Nanobody Mutations Against a Bacterial Ubiquitin-Like Domain

A lone tyrosine was the only aromatic residue in the site examined on this bacterial ubiquitin-like domain-containing protein. It belonged to a helix that lay beside a strand of alternating nonpolar and acidic residues.

Target sequence: MEKDKAVVIFNITKKDFSVDLEIPLFITANELVIALNSAYDLKIDVSDIKNCYLKAERPIALLRGNKTLAEYGIRNGSIINYTEEEKLNGK

Starting nanobody (VHH) sequence: QLQLVESGGGLVQAGGSMRLSCAASRNIANYIVGWHRQAPGKQRELVAKIADVLMNYADSVKGRFTISRDNTKNTVYLQMNSLKVEDTAVYYCAAKYSGEEWGYWGQGTQVTVSS

Folding the sequences together gives this model.
């Protein structure tokens, strides 16, 4: 049975917020940004999605664009970081 | 305005399975929806939450419970497997918008797990 979801650690750095999330791996990095923005009220201007990214660990990557989380190698225990100072004005 | 009604509770033997339903009076795609439970003499706890495609679970139920949503039926489900006596509680469906407190609550449904 192929695994299509992973449990990751999501951090909002400036708020000292950390949570475990079960996420689908066959979505794109852009789709993940949109979902996190809505779920956690991050106030990201998603109309400029091509300039939006998340910083991953395990593996180290910048998650952006239409590449899927599976293609980036995201798996159980991966860390996904959001840092507000780069997204304060959505630019 | 949003009304939530839980169903599907009852009596089940330990090791068994049960699915709870939370029917909403209108579309809930924009809401964060959570299942909470309260055992006698204990504080209410969040056991599972769904927001968009993202799911979160309490440690006590990880691997045993699955939250899901059917937006065409305005319904959120909690599939409970490998039930334990400790899962005995009243289960409540709740909803909120991002950044807000849980503001919409159902009446609850009793789940009783016998040994």

All structures and binding changes described here were predicted by computation, and none was observed experimentally. Residues are numbered sequentially along each chain, not by an antibody scheme.

In the starting binder, CDR2 spanned the target's strand and helix, while CDR1 and CDR3 met the helix near its end. The binder's framework residue Lys62 formed a salt bridge with target Asp20.

1. Binding was examined for proline in place of the binder's Met55, and the predicted result was a large loss relative to the starting design. This CDR2 methionine had rested against target Lys5 and Glu22 and shared a backbone hydrogen bond with Glu22. The variant could not be placed confidently on the target. Proline lacks an amide hydrogen and restricts the backbone, so it probably disrupted the pairing with the strand.

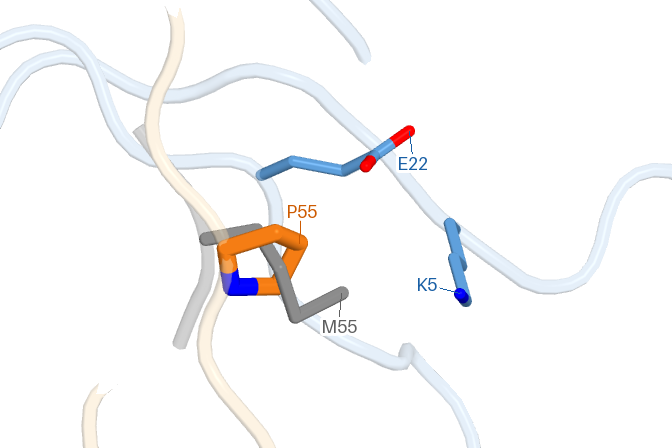
Proline in place of Met55, laid onto the earlier design's pose, with the old side chain gray, the new one orange, and target Lys5 and Glu22 blue. Throughout, dashed lines are the polar contacts of just the one model drawn; some don't hold up in repeat predictions, and the text doesn't count them.

2. Isoleucine in place of Leu54, with glycine in place of Ser98, made predicted binding much worse. In CDR2, Leu54 had nestled among target Ile23, Ala35 and Leu36, while Ser98 in CDR3 had hydrogen-bonded to the backbone of target Ser38 and Asp41. No reliable complex emerged. Either isoleucine's branching near the backbone or the loss of the serine hydroxyl could have been responsible.

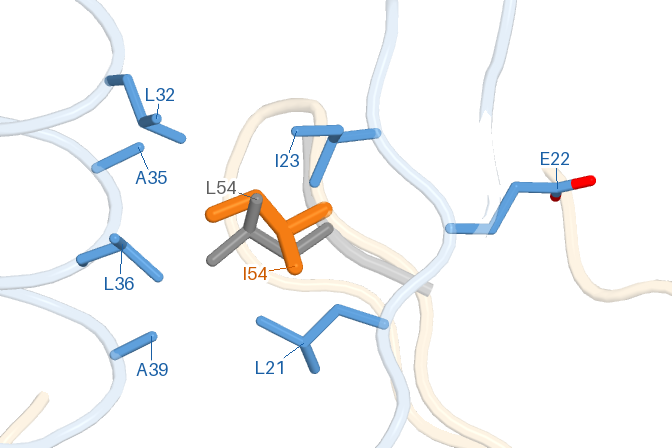
Isoleucine in place of Leu54, with target residues including Ile23, Ala35 and Leu36.

3. As far as modelled binding went, leucine in place of Ile32 with glutamine in place of Ser98 was highly detrimental. Ile32 in CDR1 had touched target Ala39, near the backbone bonded by the binder's Ser98. The variant's placement was uncertain. The end of the helix may have had little room for a reshaped or longer side chain, but neither mutation was tested alone.

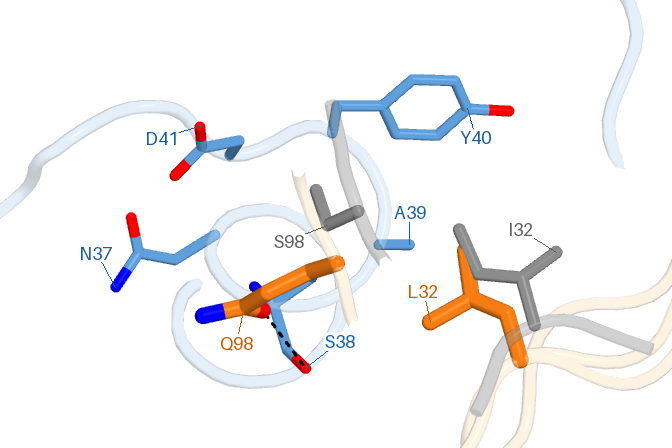
Leucine in place of Ile32 and glutamine in place of Ser98, with target Asn37 through Asp41.

4. Carrying glutamine in place of Asn56, the binder was improved in predicted binding over the starting design. This CDR2 asparagine had hydrogen-bonded to the backbone of target Asp20. Glutamine, longer by a methylene group, instead lay against target Val19 and Leu21 and hydrogen-bonded to target Tyr40. The extra reach probably let it engage strand and helix together. The binder's Ser98 also settled against target Ser38, and the mutation was carried forward.

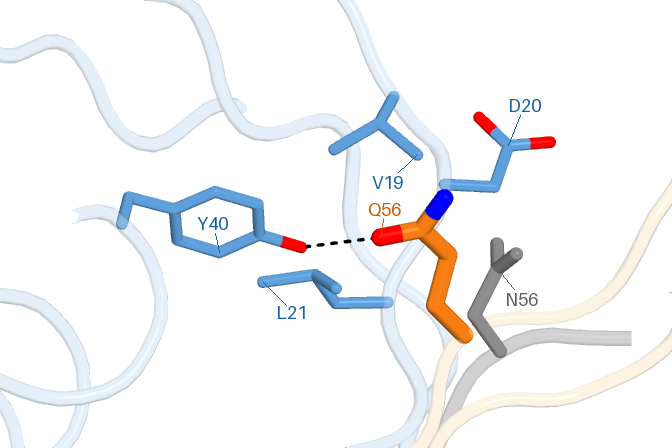
Glutamine in place of Asn56, with target Val19, Asp20, Leu21 and Tyr40.

5. Proline in place of Leu54 with aspartate in place of Gln56 amounted to a large predicted setback from the best design so far. Both original residues had bridged the target's strand and helix, and the variant had no dependable bound position. Proline may have distorted CDR2, and aspartate may have been repelled by target Asp20.

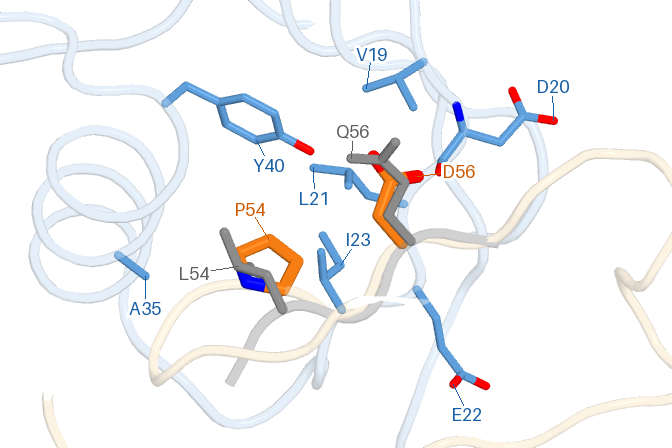
Proline in place of Leu54 and aspartate in place of Gln56, laid onto the earlier pose, with target residues including Asp20, Ile23 and Tyr40.

6. Threonine in place of Ile32 with tyrosine in place of Asp52 was predicted to reduce affinity sharply. Ile32 had contacted target Ala39, and Asp52 in CDR2 had contacted target Ala35. No trustworthy arrangement was found. Threonine offers less nonpolar surface, and tyrosine could have crowded the helix, but these effects were not separated.

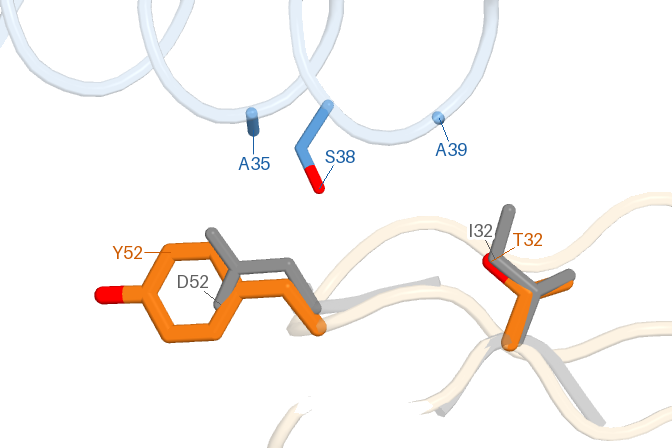
Threonine in place of Ile32 and tyrosine in place of Asp52, with target Ala35, Ser38 and Ala39.

7. For tyrosine in place of Lys49 with arginine in place of Gln56, the computed result was a large loss in binding. Lys49 in CDR2 had only grazed target Ala39 and Tyr40, whereas Gln56 had hydrogen-bonded to that tyrosine. The new contacts could not be established, although the larger side chains might have competed for space there.

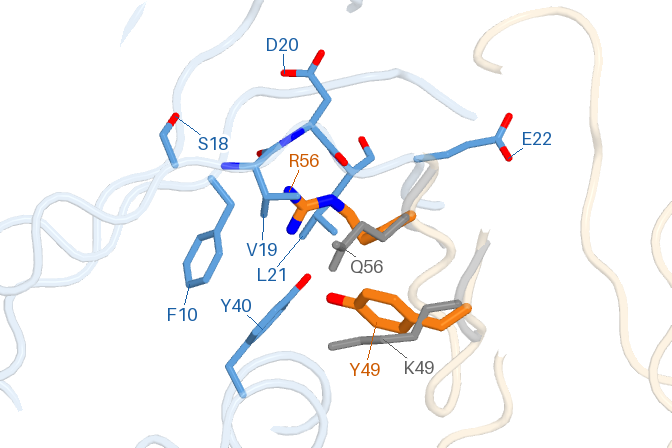
Tyrosine in place of Lys49 and arginine in place of Gln56, laid onto the earlier pose, with target residues including Val19, Leu21 and Tyr40.

8. With phenylalanine in place of Lys49 and tryptophan in place of Gln56, predicted binding worsened greatly. Aromatic rings might have been expected to suit target Val19, Leu21 and Tyr40, the glutamine's partners, yet no convincing complex formed in the model. This trial alone could not assign the loss to either mutation.

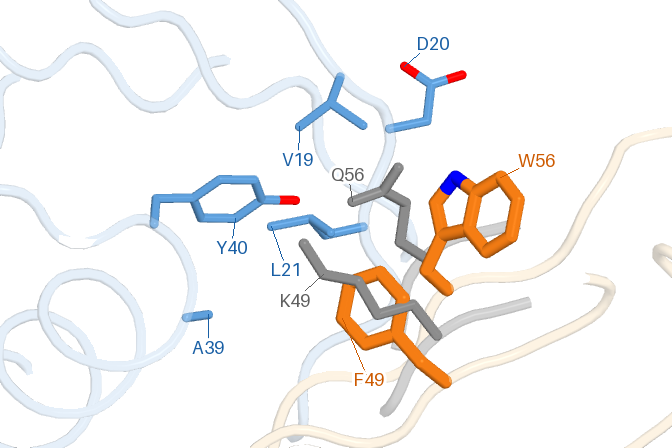
Phenylalanine in place of Lys49 and tryptophan in place of Gln56, with target residues including Val19, Ala39 and Tyr40.

9. For predicted binding, serine in place of Asp52 with threonine in place of Ser98 was beneficial. Ser52 only brushed target Ala35, against which the aspartate had rested. Thr98 kept the hydrogen bond to the backbone of target Ser38, added one to its side chain, and pressed against target Asp41 as well as Ser38. The binder's Lys62 also gained close contact with target Asp20. Threonine's added methyl group may have improved the fit, though removing the aspartate's charge could also have helped. Both mutations were carried forward.

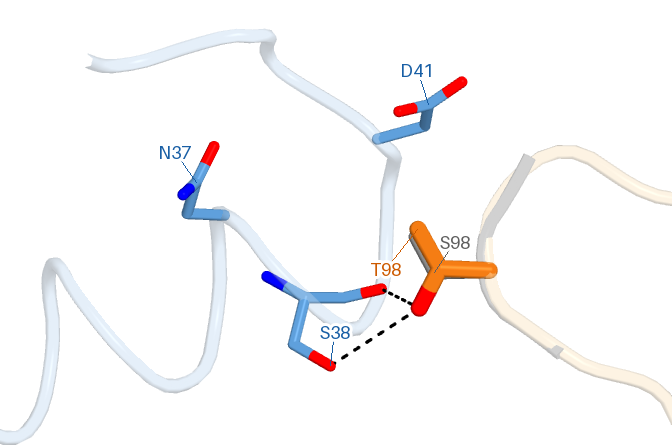
Threonine in place of Ser98, with target Asn37, Ser38 and Asp41.

10. Carrying tryptophan in place of Gln56, the binder was about equal in predicted binding to the best design so far. Tryptophan still covered target Val19 and Leu21 but made no hydrogen bond to target Tyr40. Elsewhere, Ser52 settled against target Ala35, and Lys62 lost its packing with target Asp20. A larger nonpolar surface may have offset the missing bond. This tolerance cast suspicion on Phe49, or its pairing with tryptophan, in trial 8, although the parent designs differed. Gln56 was retained.

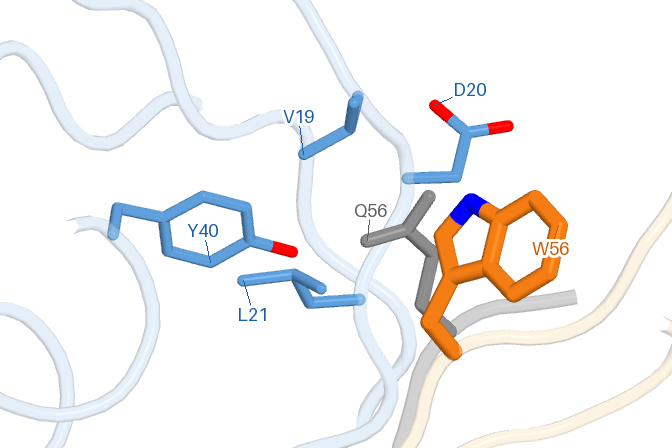
Tryptophan in place of Gln56, with target Val19, Asp20, Leu21 and Tyr40.

11. Aspartate in place of Ala51 was a severe setback for predicted binding. The methyl group of this CDR2 alanine had sat against target Ala39, and the variant could not be positioned reliably. So close a nonpolar contact probably offered neither the room nor the solvation that a carboxylate needs.

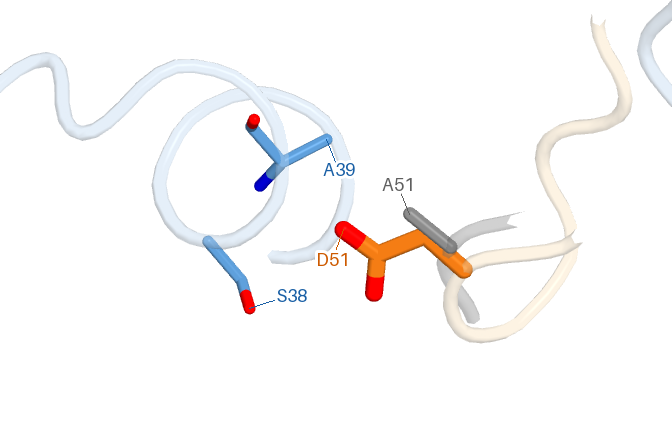
Aspartate in place of Ala51, with target Ser38 and Ala39.

12. Aspartate in place of Asn30 with proline in place of Met55 was predicted to lower affinity greatly. Asn30 in CDR1 had made no lasting target contact, whereas Met55 had paired with the backbone of target Glu22. The bound arrangement was unresolved. Proline alone had caused a large loss in trial 1 and was probably sufficient here.

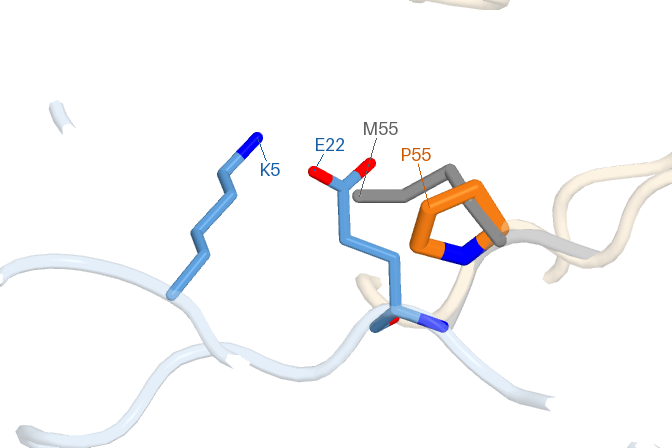
Proline in place of Met55, laid onto the earlier pose, with target Lys5 and Glu22.

13. When leucine in place of Gly99 was examined, the predicted result was a large loss in binding. This CDR3 glycine had scarcely reached target Asp41. Leucine made fuller contact with it, but the binder's Ile32 lost contact with target Ala39. The added bulk may have shifted the loops, trading a nonpolar pairing for a poor match with a charged residue.

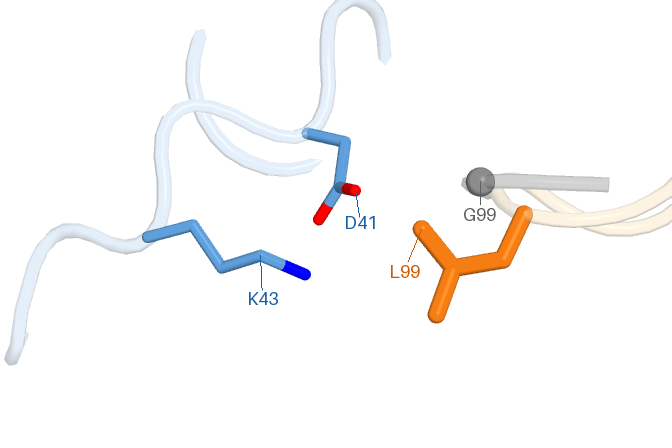
Leucine in place of Gly99, with target Asp41 and Lys43.

14. With leucine in place of both Tyr97 and Glu101, predicted binding improved over the best design so far. Neither CDR3 position made a persistent target contact before or after, so the contacts did not explain the gain. Both mutations were carried forward.

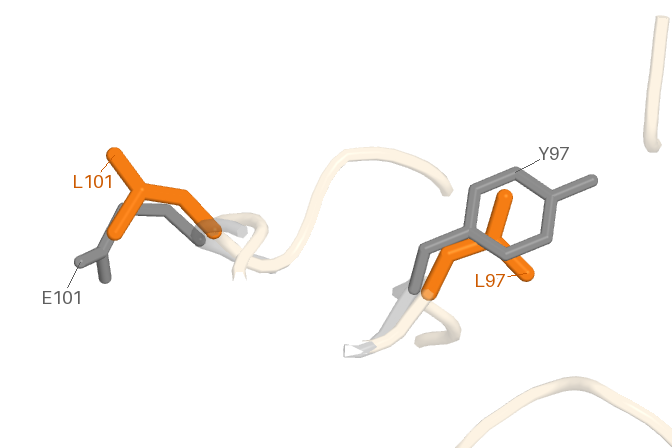
Leucine in place of Tyr97 and Glu101, with no target residue near enough to be drawn.

15. As for modelled binding, isoleucine in place of Leu54 with aspartate in place of Gln56 was strongly detrimental. Ile54 kept target Ala35 and Leu36 but exchanged Ile23 for Leu21, and the binder's Met55 lost contact with target Lys5. Asp56 retained the glutamine's contacts with target Val19, Leu21 and Tyr40. Altered packing along the strand, a negative charge near target Asp20, or both could have caused the loss.

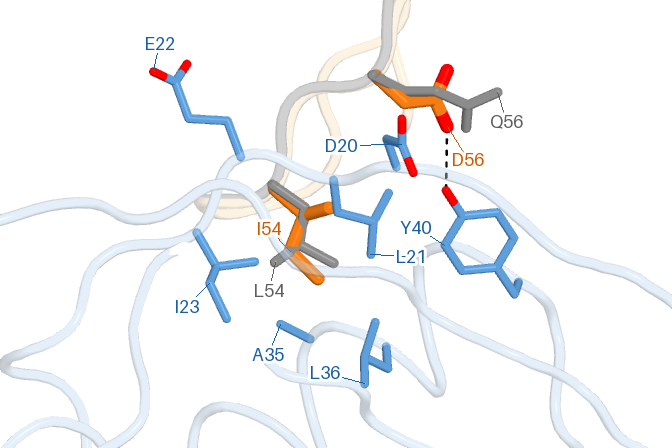
Isoleucine in place of Leu54 and aspartate in place of Gln56, with target residues including Asp20, Leu21, Ile23 and Tyr40.

16. Carrying leucine in place of Ser52 and valine in place of Gln56, the binder was greatly impaired in predicted binding. Ser52 had lightly touched target Ala35, and Gln56 had reached across to target Tyr40. The variant gave no credible placement. Leucine may have crowded the helix, or valine may have been too short to span the gap.

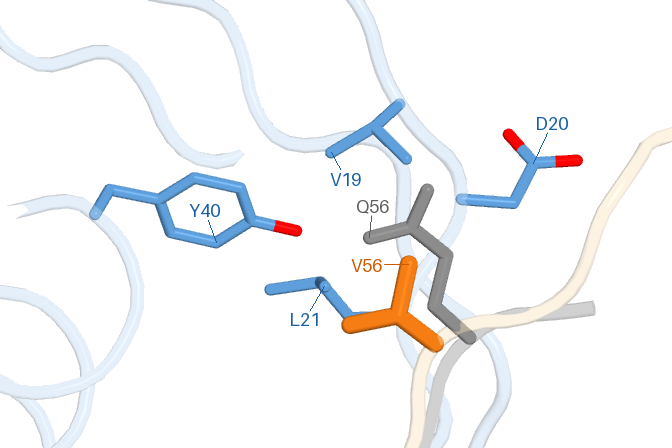
Valine in place of Gln56, with target Val19, Asp20, Leu21 and Tyr40.

The best design overall came from trial 14 and carried Ser52, Gln56, Leu97, Thr98 and Leu101. It was predicted to bind far better than the starting design, with moderate confidence in its modelled interface.

Final sequence: QLQLVESGGGLVQAGGSMRLSCAASRNIANYIVGWHRQAPGKQRELVAKIASVLMQYADSVKGRFTISRDNTKNTVYLQMNSLKVEDTAVYYCAAKLTGELWGYWGQGTQVTVSS

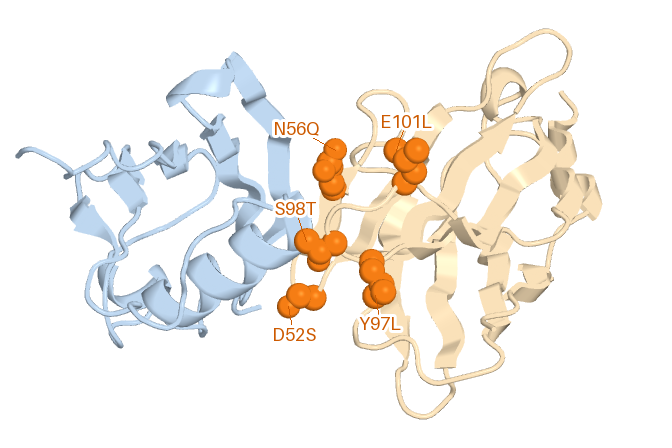
The whole final complex, with the target pale blue, the binder pale orange, and side chains that differ from the start as orange spheres.

The predictions favored a binder whose CDR2 joined the target's strand and helix. Leu54 lay among target Ile23, Ala35 and Leu36, Val53 met target Pro24, and the backbone of Met55 paired with target Glu22. Binder position 56 did best with an uncharged side chain of good reach, either glutamine or tryptophan, over target Val19 and Leu21. A small Ala51 and a nonpolar Ile32 covered target Ala39, and Thr98, favored together with Ser52, offered a hydroxyl to target Ser38. Leu97 and Leu101 were favored as a pair without steady contacts. Target Asp20 kept its salt bridge with the binder's Lys62 but also lay near the binder's Asp59, a possible repulsion left untested.

The predictions most clearly disfavored proline at binder position 55, aspartate at 51 and leucine at 99. They also argued against replacing Ile32, Lys49 or Leu54, enlarging residue 52, or putting a charge at 56, although those mutations were tried only alongside others.